Target, an NLP/P60 protein from Leadbetterella byssophila: MRKQILLIALVLFFASCKKNSAPAANKNQILPDIALRYKGTPYKYGGNTAQGMDCSGLVFRTFAELNRSFPRSSYEQAEIFPSVPQSQIREGDLLYFKIGKTKQINHTGIVTRVVNKETIMFIHSSSSAGVREDNLYSKYWAPKFVKATRPKI

Starting binder, a 124-residue nanobody: DVQLVESGGGLVQPGGSLRLSCAYSGSISSFGTMDWYRQAPGKERELVAGIFRLRRSGADSTNYADSVKGRFTISRDSAKNTVYLQMNSLKPEDTAVYYCNAVNYTTTGADEYWGQGTQVTVSS

Co-folded model of the target and the binder:
């Protein structure tokens, strides 16, 4: 119901903004804009709905809203799109992390805002707090960062 | 450019099996996505199964709609430029036109391709 309304509004927005639709960087905002609609969703292991999501479930759901398939696990998601250097991270990139003592990627999120070279916000489903934004360069997240990848949509 | 041609549809009794094939021409990049969708009369097109090539290993990862898990299997034969959908334990609600879809990622974006579809009818 909300998704159908949003899809209709998105189409009408593009059509109605023909003269002023020059914000051509809108492709970079497609995934972040979808993911931000889930902010506040509680964490749920294995979940991918507005009732509860895990980290890769948020990303999986974001692609599903574009009628695109995507792997369910974060470590496989990390293998689909090309990597980008950390210095070139931009809105819409996917971030991948290792939390705890692991050799495998086990956490992921979507870049929502590049504020400056020391503040890059990403949205993710935190096991402690659900879907929220955090800073890549925070004391907690910076040492866990593995790589960024760039979706092409 | 890429062309997709589905085959293998037909009429089958409930509980039966069919294998759909999607032959593709042209070069799909080393990290393409290929999917099967279906559309029943009067319904929206829905994703059935997807197959993804993992960049590091070259192995395939797969995903399925809940309604077909355990009954359908997607697979790829890169030597034959073909993706398959093995459909077992077919039910009347599986009746639909089945479409192959491919997304080829380029430096400027994503190119999406669709086949014409193949009819699957499950009826006694």
């Amino acid at each position: 119901m909300r998704k159908q309304i949003l899809l209709i509004a998105l189409v009408l927005f593009f059509a109605s903004c023909k003269k002023n639709s020059a914000p051509a960087a809108n492709k970079n905002q497609i995934l972040p804009d979808i993911a931000l609609r889930y902010k506040g969703t509680p964490y749920k292991y294995g979940g991918n709905t507005a009732q509860g999501m895990d980290c890769s479930g948020l990303v999986f759901r974001t692609f599903a809203e574009l009628n695109r398939s995507f792997p369910r696990s974060s470590y496989e998601q990390a293998e689909i799109f090309p990597s980008v250097p950390q210095s070139q991270i931009r809105e819409g990139d996917l971030l991948y992390f290792k939390i705890g003592k692991t050799k495998q990627i086990n956490h992921t999120g979507i870049v929502t805002r590049v504020v400056n070279k020391e503040t890059i916000m990403f949205i993710h489903s935190s096991s402690s707090a659900g879907v929220r934004e955090d800073n890549l360069y925070s004391k907690y997240w910076a040492p866990k960062f593995v790589k960024a990848t760039r979706p092409k949509i | 450019d890429v062309q997709l041609v589905e085959s293998g549809g037909g009429l089958v009794q409930p509980g039966g099996s069919l294998r759909l094939s999607c032959a593709y021409s042209g070069s799909i990049s080393s990290f393409g996505t290929m999917d099967w969708y279906r559309q029943a009369p009067g319904k929206e097109r829905e994703l059935v199964a997807g197959i993804f090539r993992l960049r590091r290993s070259g192995a395939d990862s797969t995903n399925y709609a809940d309604s077909v898990k355990g009954r359908f299997t997607i697979s790829r034969d890169s030597a034959k430029n073909t993706v398959y959908l093995q459909m077992n334990s077919l039910k009347p609600e599986d009746t639909a036109v089945y479409y192959c879809n491919a997304v080829n990622y380029t430096t400027t974006g994503a190119d999406e391709y669709w086949g014409q579809g193949t009819q699957v009818t499950v009826s006694s």

The site combined target loops with helical residues Phe60, Glu76, Glu79 and Ile80. From the binder's CDR2, Phe52 lay against target Ser69, Phe70, Pro71 and Ile80, while Leu54, Arg55 and Arg56 gathered around Glu79. The binder's CDR1 and framework met target Asn67 and Ser69, and its CDR3 reached Phe81 and Lys152. Numbering is sequential along each chain rather than by an antibody scheme.

All structures and effects on binding are computed, so they are plausible estimates rather than measurements.

## Round 1: L54F/G109A

For binding to the target, L54F/G109A was predicted to be very harmful. Binder Leu54 had packed against target Glu76 and Glu79, while Gly109 in CDR3 only grazed Lys152 and Ile153. Both changes added bulk, and the variant had no reliable placement, so neither could be singled out.

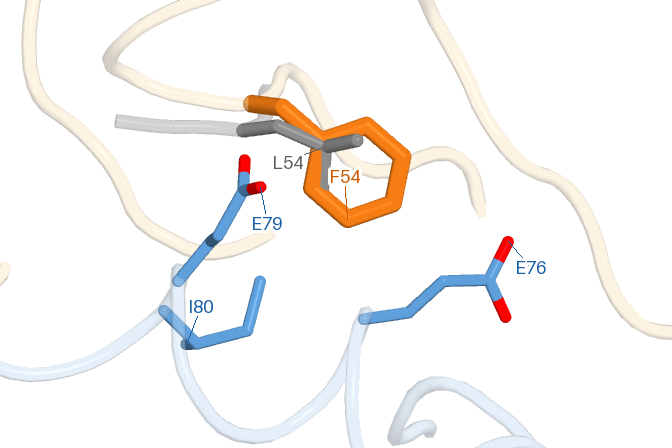
L54F beside target Glu76, Glu79 and Ile80, with the old side chain gray, the new one orange and target residues blue. These views use one predicted model apiece and draw its polar contacts as dashes; the text follows the consensus of the predictions, so the two can differ.

## Round 2: F52I

On this prediction, F52I made binding much weaker. Binder Phe52 had spanned target Ser69, Phe70, Pro71 and Ile80, but with isoleucine no convincing complex emerged. A smaller, branched side chain, although hydrophobic, probably could not replace the ring's broad face.

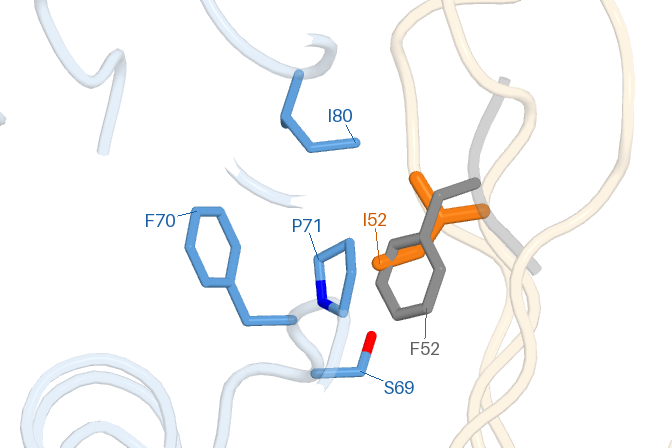
F52I with target Ser69, Phe70, Pro71 and Ile80.

## Round 3: T33I

In the presence of T33I, modelled binding appeared enhanced. Thr33 in the binder's CDR1 had only brushed target Ser69, whereas Ile33 packed against Ile80, plausibly extending the nonpolar contact made by Phe52. The backbone of binder Arg45 also gained a hydrogen bond to target Asn67, and binder Ala110 settled against Lys152. This variant became the current lead.

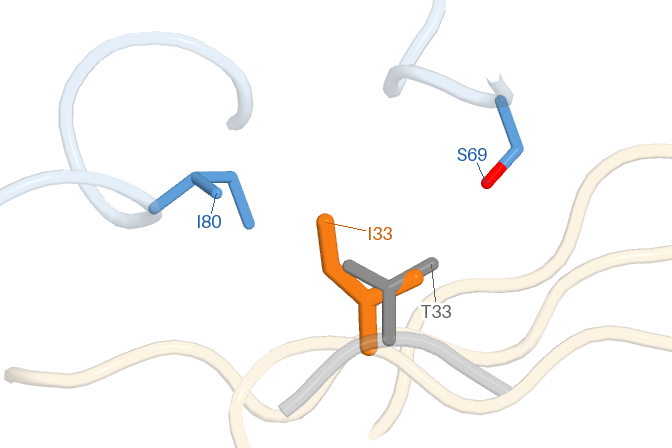
T33I with target Ser69 and Ile80.

## Round 4: R55I

In the R55I variant, predicted recognition was far poorer than in the current lead. Binder Arg55 had shared a backbone-to-backbone hydrogen bond with target Glu79 and packed against Glu79, Ile80 and Pro82. The binder shifted, and Ile55 kept only the Glu79 packing. Branching close to the main chain may have suited this loop poorly.

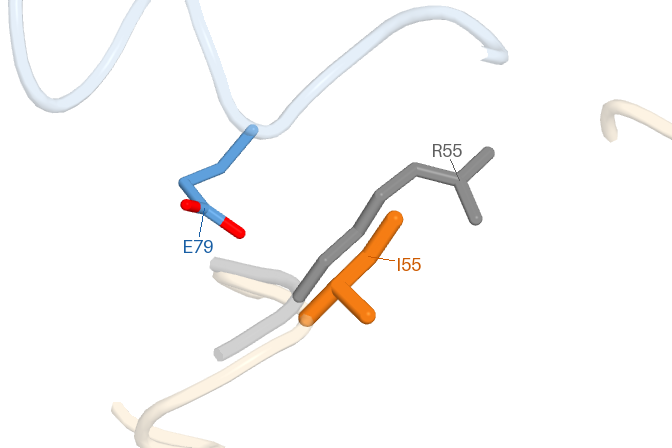
R55I near target Glu79, with the old binder laid onto the new pose.

## Round 5: R55F/E112Q

With R55F/E112Q in the binder, the complex was expected to be far less stable. The changes removed the arginine beside target Glu79 and the charge with which Glu112, in CDR3, formed a salt bridge to target Arg68. No dependable arrangement was found, leaving their separate effects unclear.

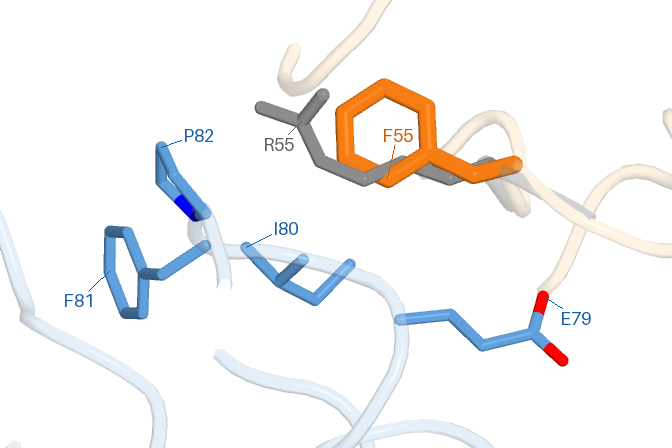
R55F with target Glu79, Ile80, Phe81 and Pro82.

## Round 6: E112Q

With E112Q alone, the computed affinity stayed about where it was. Neutral Gln112 lost the salt bridge to target Arg68 and found no lasting partner, while the backbone of binder Thr107 gained a hydrogen bond to Lys152. The bridge thus seemed dispensable, and its loss alone did not explain round 5. The change was not kept.

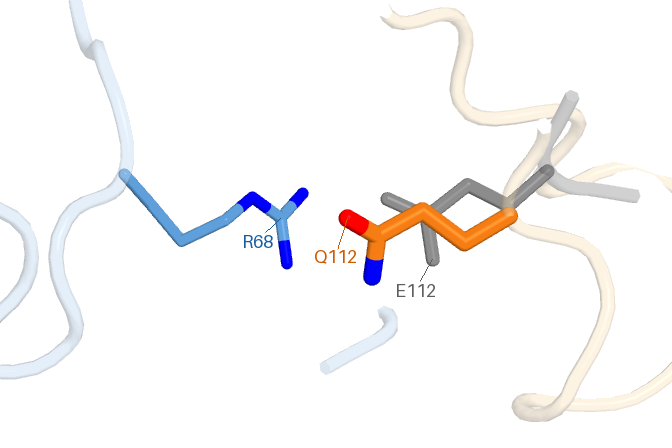
E112Q beside target Arg68.

## Round 7: R55F/R56S

For predicted binding, R55F/R56S was essentially inconsequential. Binder Phe55 preserved the backbone-to-backbone bond with target Glu79 and packed along Glu79, Ile80, Phe81 and Pro82. Ser56 gave up arginine's salt bridge and packing, but hydrogen-bonded to Glu79 through both backbone and side chain. Glu79 could apparently be held without either positive charge, though the current lead remained in place.

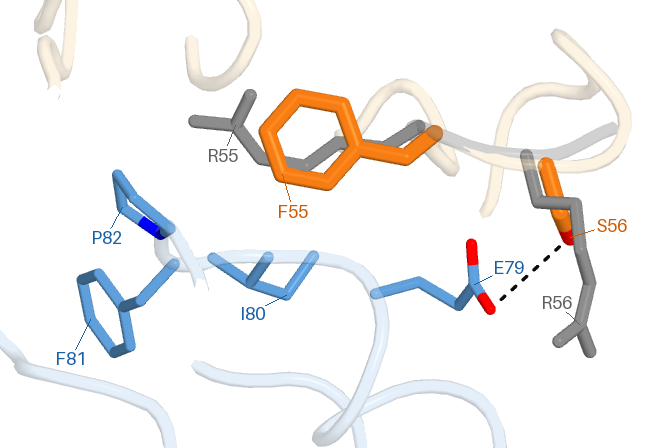
R55F/R56S with target Glu79, Ile80, Phe81 and Pro82.

## Round 8: L54R

According to the prediction, L54R made binding weaker. Like leucine, binder Arg54 packed against target Glu76 and Glu79, but it formed no salt bridge with either, and binder Arg56 lost its backbone hydrogen bond to Glu79. The longer side chain may have disturbed the loop without profiting from the nearby acids.

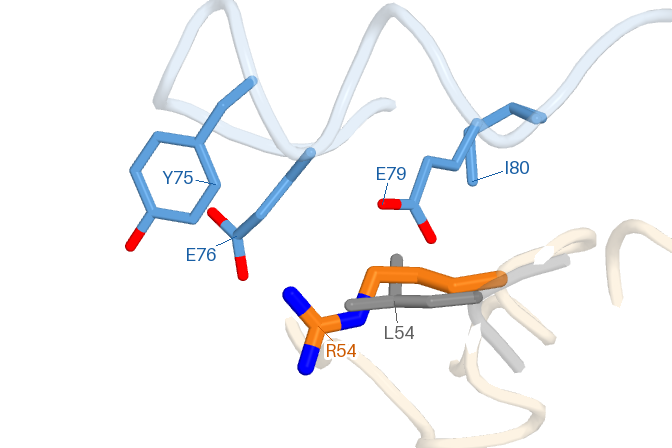
L54R with target Tyr75, Glu76, Glu79 and Ile80.

## Round 9: F52S/R55I

In the presence of F52S/R55I, modelled binding appeared greatly diminished. Binder Ser52 merely skimmed target Pro71 and Ile80, while Ile55 kept packing and a backbone hydrogen bond at Glu79 but lost Ile80 and Pro82. In the framework, Leu47 gained packing on target Arg68 and Asn63 on Ser69, while Tyr37 lost its packing on Asn67. Since R55I was already costly alone, the serine's share was uncertain.

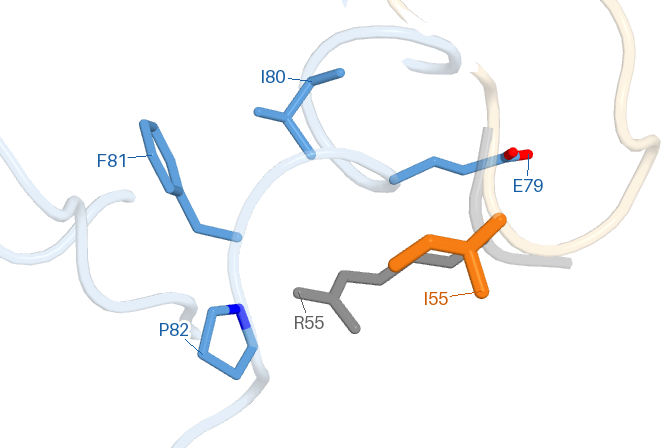
R55I with target Glu79, Ile80, Phe81 and Pro82.

## Round 10: F52Y/R55Y

In the F52Y/R55Y variant, predicted recognition fell far below that of the current lead. The binder could not be placed with confidence. Tyr52 brought a hydroxyl to the ring that had covered target Pro71 and Ile80, and Tyr55 replaced a flexible chain beside Glu79. Either might have fitted poorly.

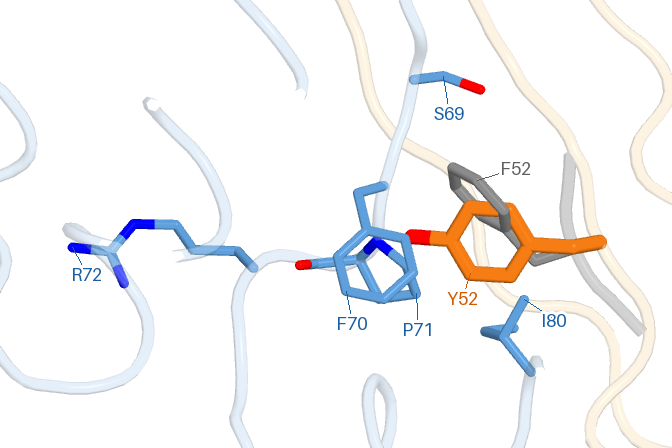
F52Y with target Ser69, Phe70, Pro71, Arg72 and Ile80, the variant laid onto the earlier design's pose.

## Round 11: F52V/E112W

Once the binder carried F52V/E112W, the complex was expected to be much less stable. Valine offered less surface than phenylalanine to the target patch around Pro71, and tryptophan could not form Glu112's salt bridge to target Arg68. No trustworthy pose resulted. The loss resembled that with F52I, although the tryptophan may have contributed.

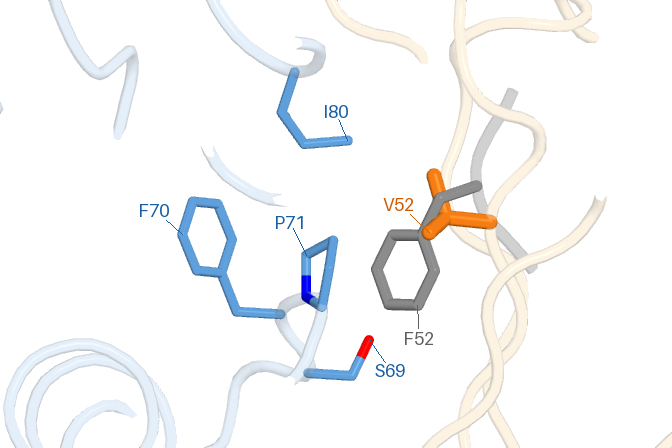
F52V with target Ser69, Phe70, Pro71 and Ile80.

## Round 12: F52E/R55V

With F52E/R55V, the computed affinity fell sharply. The binder's contacts could no longer be assigned reliably. Glu52 put a charge where a ring had met a largely nonpolar target patch, and Val55 put a short, branched chain beside target Glu79. Both were plausible liabilities, but neither was tested alone.

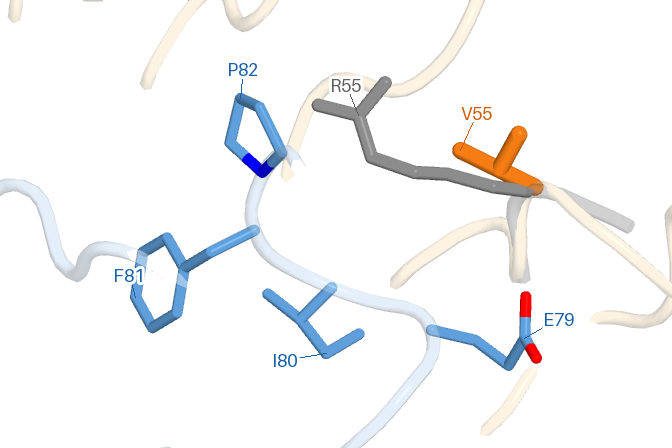
R55V with target Glu79, Ile80, Phe81 and Pro82, the variant laid onto the earlier design's pose.

## Round 13: L54W

For binding to the target, L54W was predicted to be severely harmful. Binder Leu54 had rested against target Glu76 and Glu79, whereas tryptophan left no credible docking arrangement. Together with the phenylalanine and arginine variants, this suggested little room for anything larger than leucine against the helix.

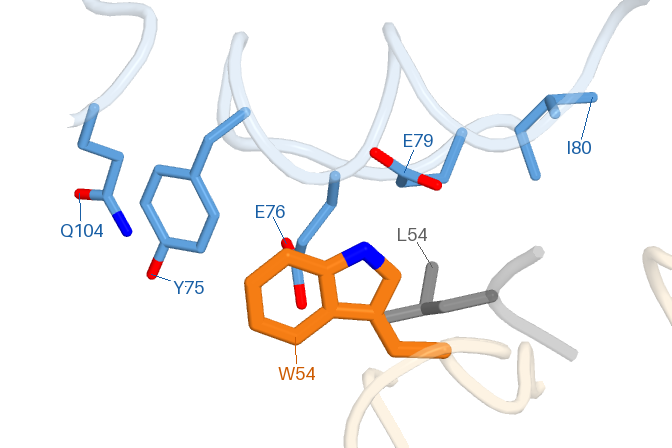
L54W with target Tyr75, Glu76, Glu79, Ile80 and Gln104.

## Round 14: S30D/R55K

On this prediction, S30D/R55K made binding stronger. Binder residue 30, in CDR1, had no persistent target contact before or after. The pose shifted, and Lys55 held a backbone hydrogen bond to target Glu79 without arginine's packing. Binder Tyr105 gained a hydrogen bond to target Arg68 and packing on Ile80. The benefit may have come from this repositioning, but could not be assigned to either change. Both entered the current lead.

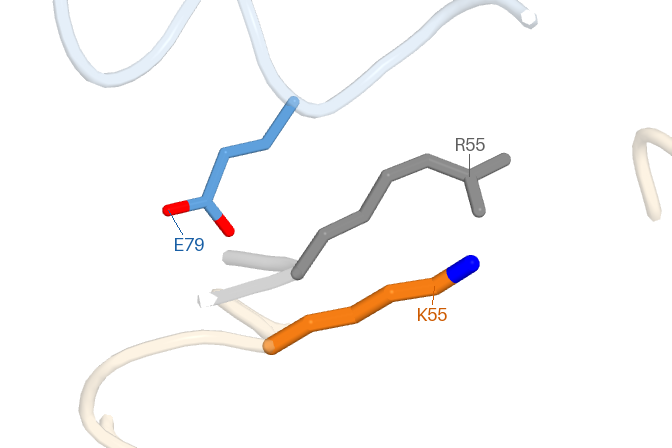
R55K near target Glu79, with the old binder laid onto the new pose.

## Round 15: K55F

In the presence of K55F, modelled binding appeared strongly diminished. Binder Phe55 retained the backbone hydrogen bond to target Glu79, so the contacts did not explain the loss. Phenylalanine had been tolerated alongside Ser56 in round 7, suggesting that its fit depended on its neighbors and the pose.

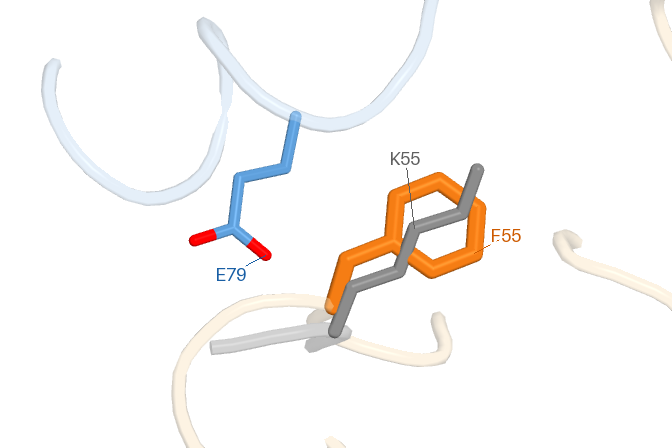
K55F beside target Glu79.

## Round 16: D35L

In the D35L variant, predicted recognition was poorer than in the current lead. Binder Asp35 had hydrogen-bonded to target Ser69, whereas Leu35 made only glancing contact. As the binder shifted, its Tyr105 lost target Arg68 and Ile80, while Ile33 regained Ile80 and Glu112 regained its salt bridge to Arg68. The serine hydroxyl probably needed a polar partner that leucine could not supply.

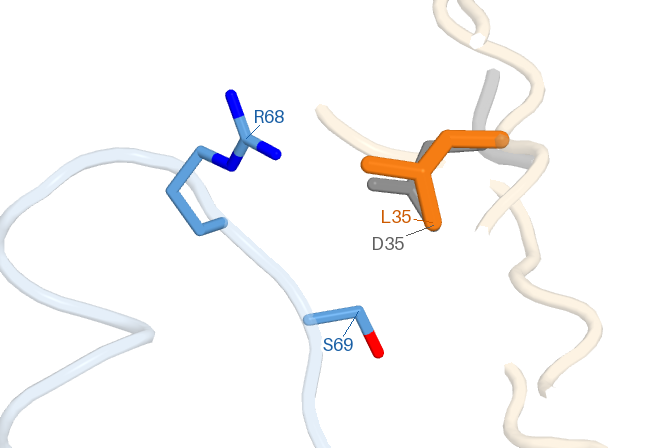
D35L with target Arg68 and Ser69.

## Round 17: R56S/Y105A

With R56S/Y105A in the binder, the complex was expected to be more stable. Binder Arg56 had by now only packed against target Glu79, whereas Ser56 hydrogen-bonded to it through backbone and side chain. Ala105 kept tyrosine's contact with target Phe81 but gave up Arg68, Ile80 and Lys152. In the shifted pose, binder Ile33 packed against Ile80 and Phe81, and Lys55 gained a backbone-to-backbone bond with Glu79. Two smaller side chains may have let the loops seat better, though their contributions were not separated. Both were kept.

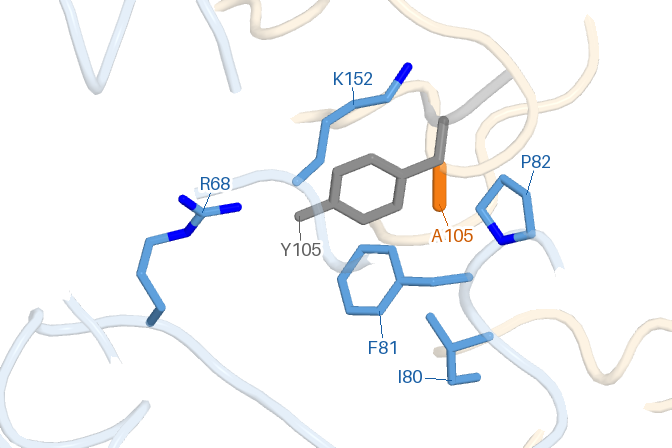
Y105A with target Arg68, Ile80, Phe81, Pro82 and Lys152.

## The resulting complex

The best design overall carried S30D/T33I/R55K/R56S/Y105A. Its predicted binding was far better than that of the starting nanobody, and its interface was modelled with confidence.

Final binder: DVQLVESGGGLVQPGGSLRLSCAYSGSISDFGIMDWYRQAPGKERELVAGIFRLKSSGADSTNYADSVKGRFTISRDSAKNTVYLQMNSLKPEDTAVYYCNAVNATTTGADEYWGQGTQVTVSS

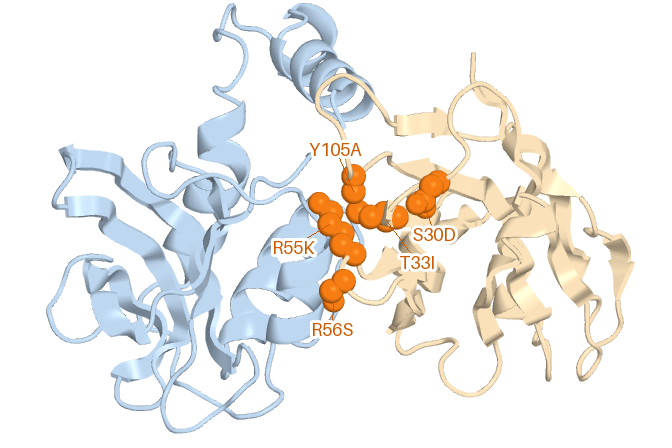
The whole final complex, with the target pale blue, the binder pale orange and side chains that differ from the start as orange spheres.

The predictions favored nonpolar cover for target Pro71, Ile80 and Phe81, supplied by binder Phe52 and Ile33, with a small Ala105 alongside. Every variant that replaced Phe52 fared far worse, although only isoleucine was tested alone.

At the target's acidic helix, they favored a compact Leu54 and hydrogen bonds to Glu79 from the backbone of Lys55 and from Ser56. Larger residues at binder position 54 and isoleucine or valine at 55 were best avoided, and rings at 55 were risky.

Around this core, the favored design paired binder Asp35 with target Ser69, where leucine did worse. It also retained framework hydrogen bonds from Tyr37 to target Asn67 and from Ser61 to Glu76, and a salt bridge from binder Asp111 to Lys152, none of which was tested directly. Overall, the predictions favored fitted nonpolar surfaces and well-placed hydrogen bonds over added bulk or charge.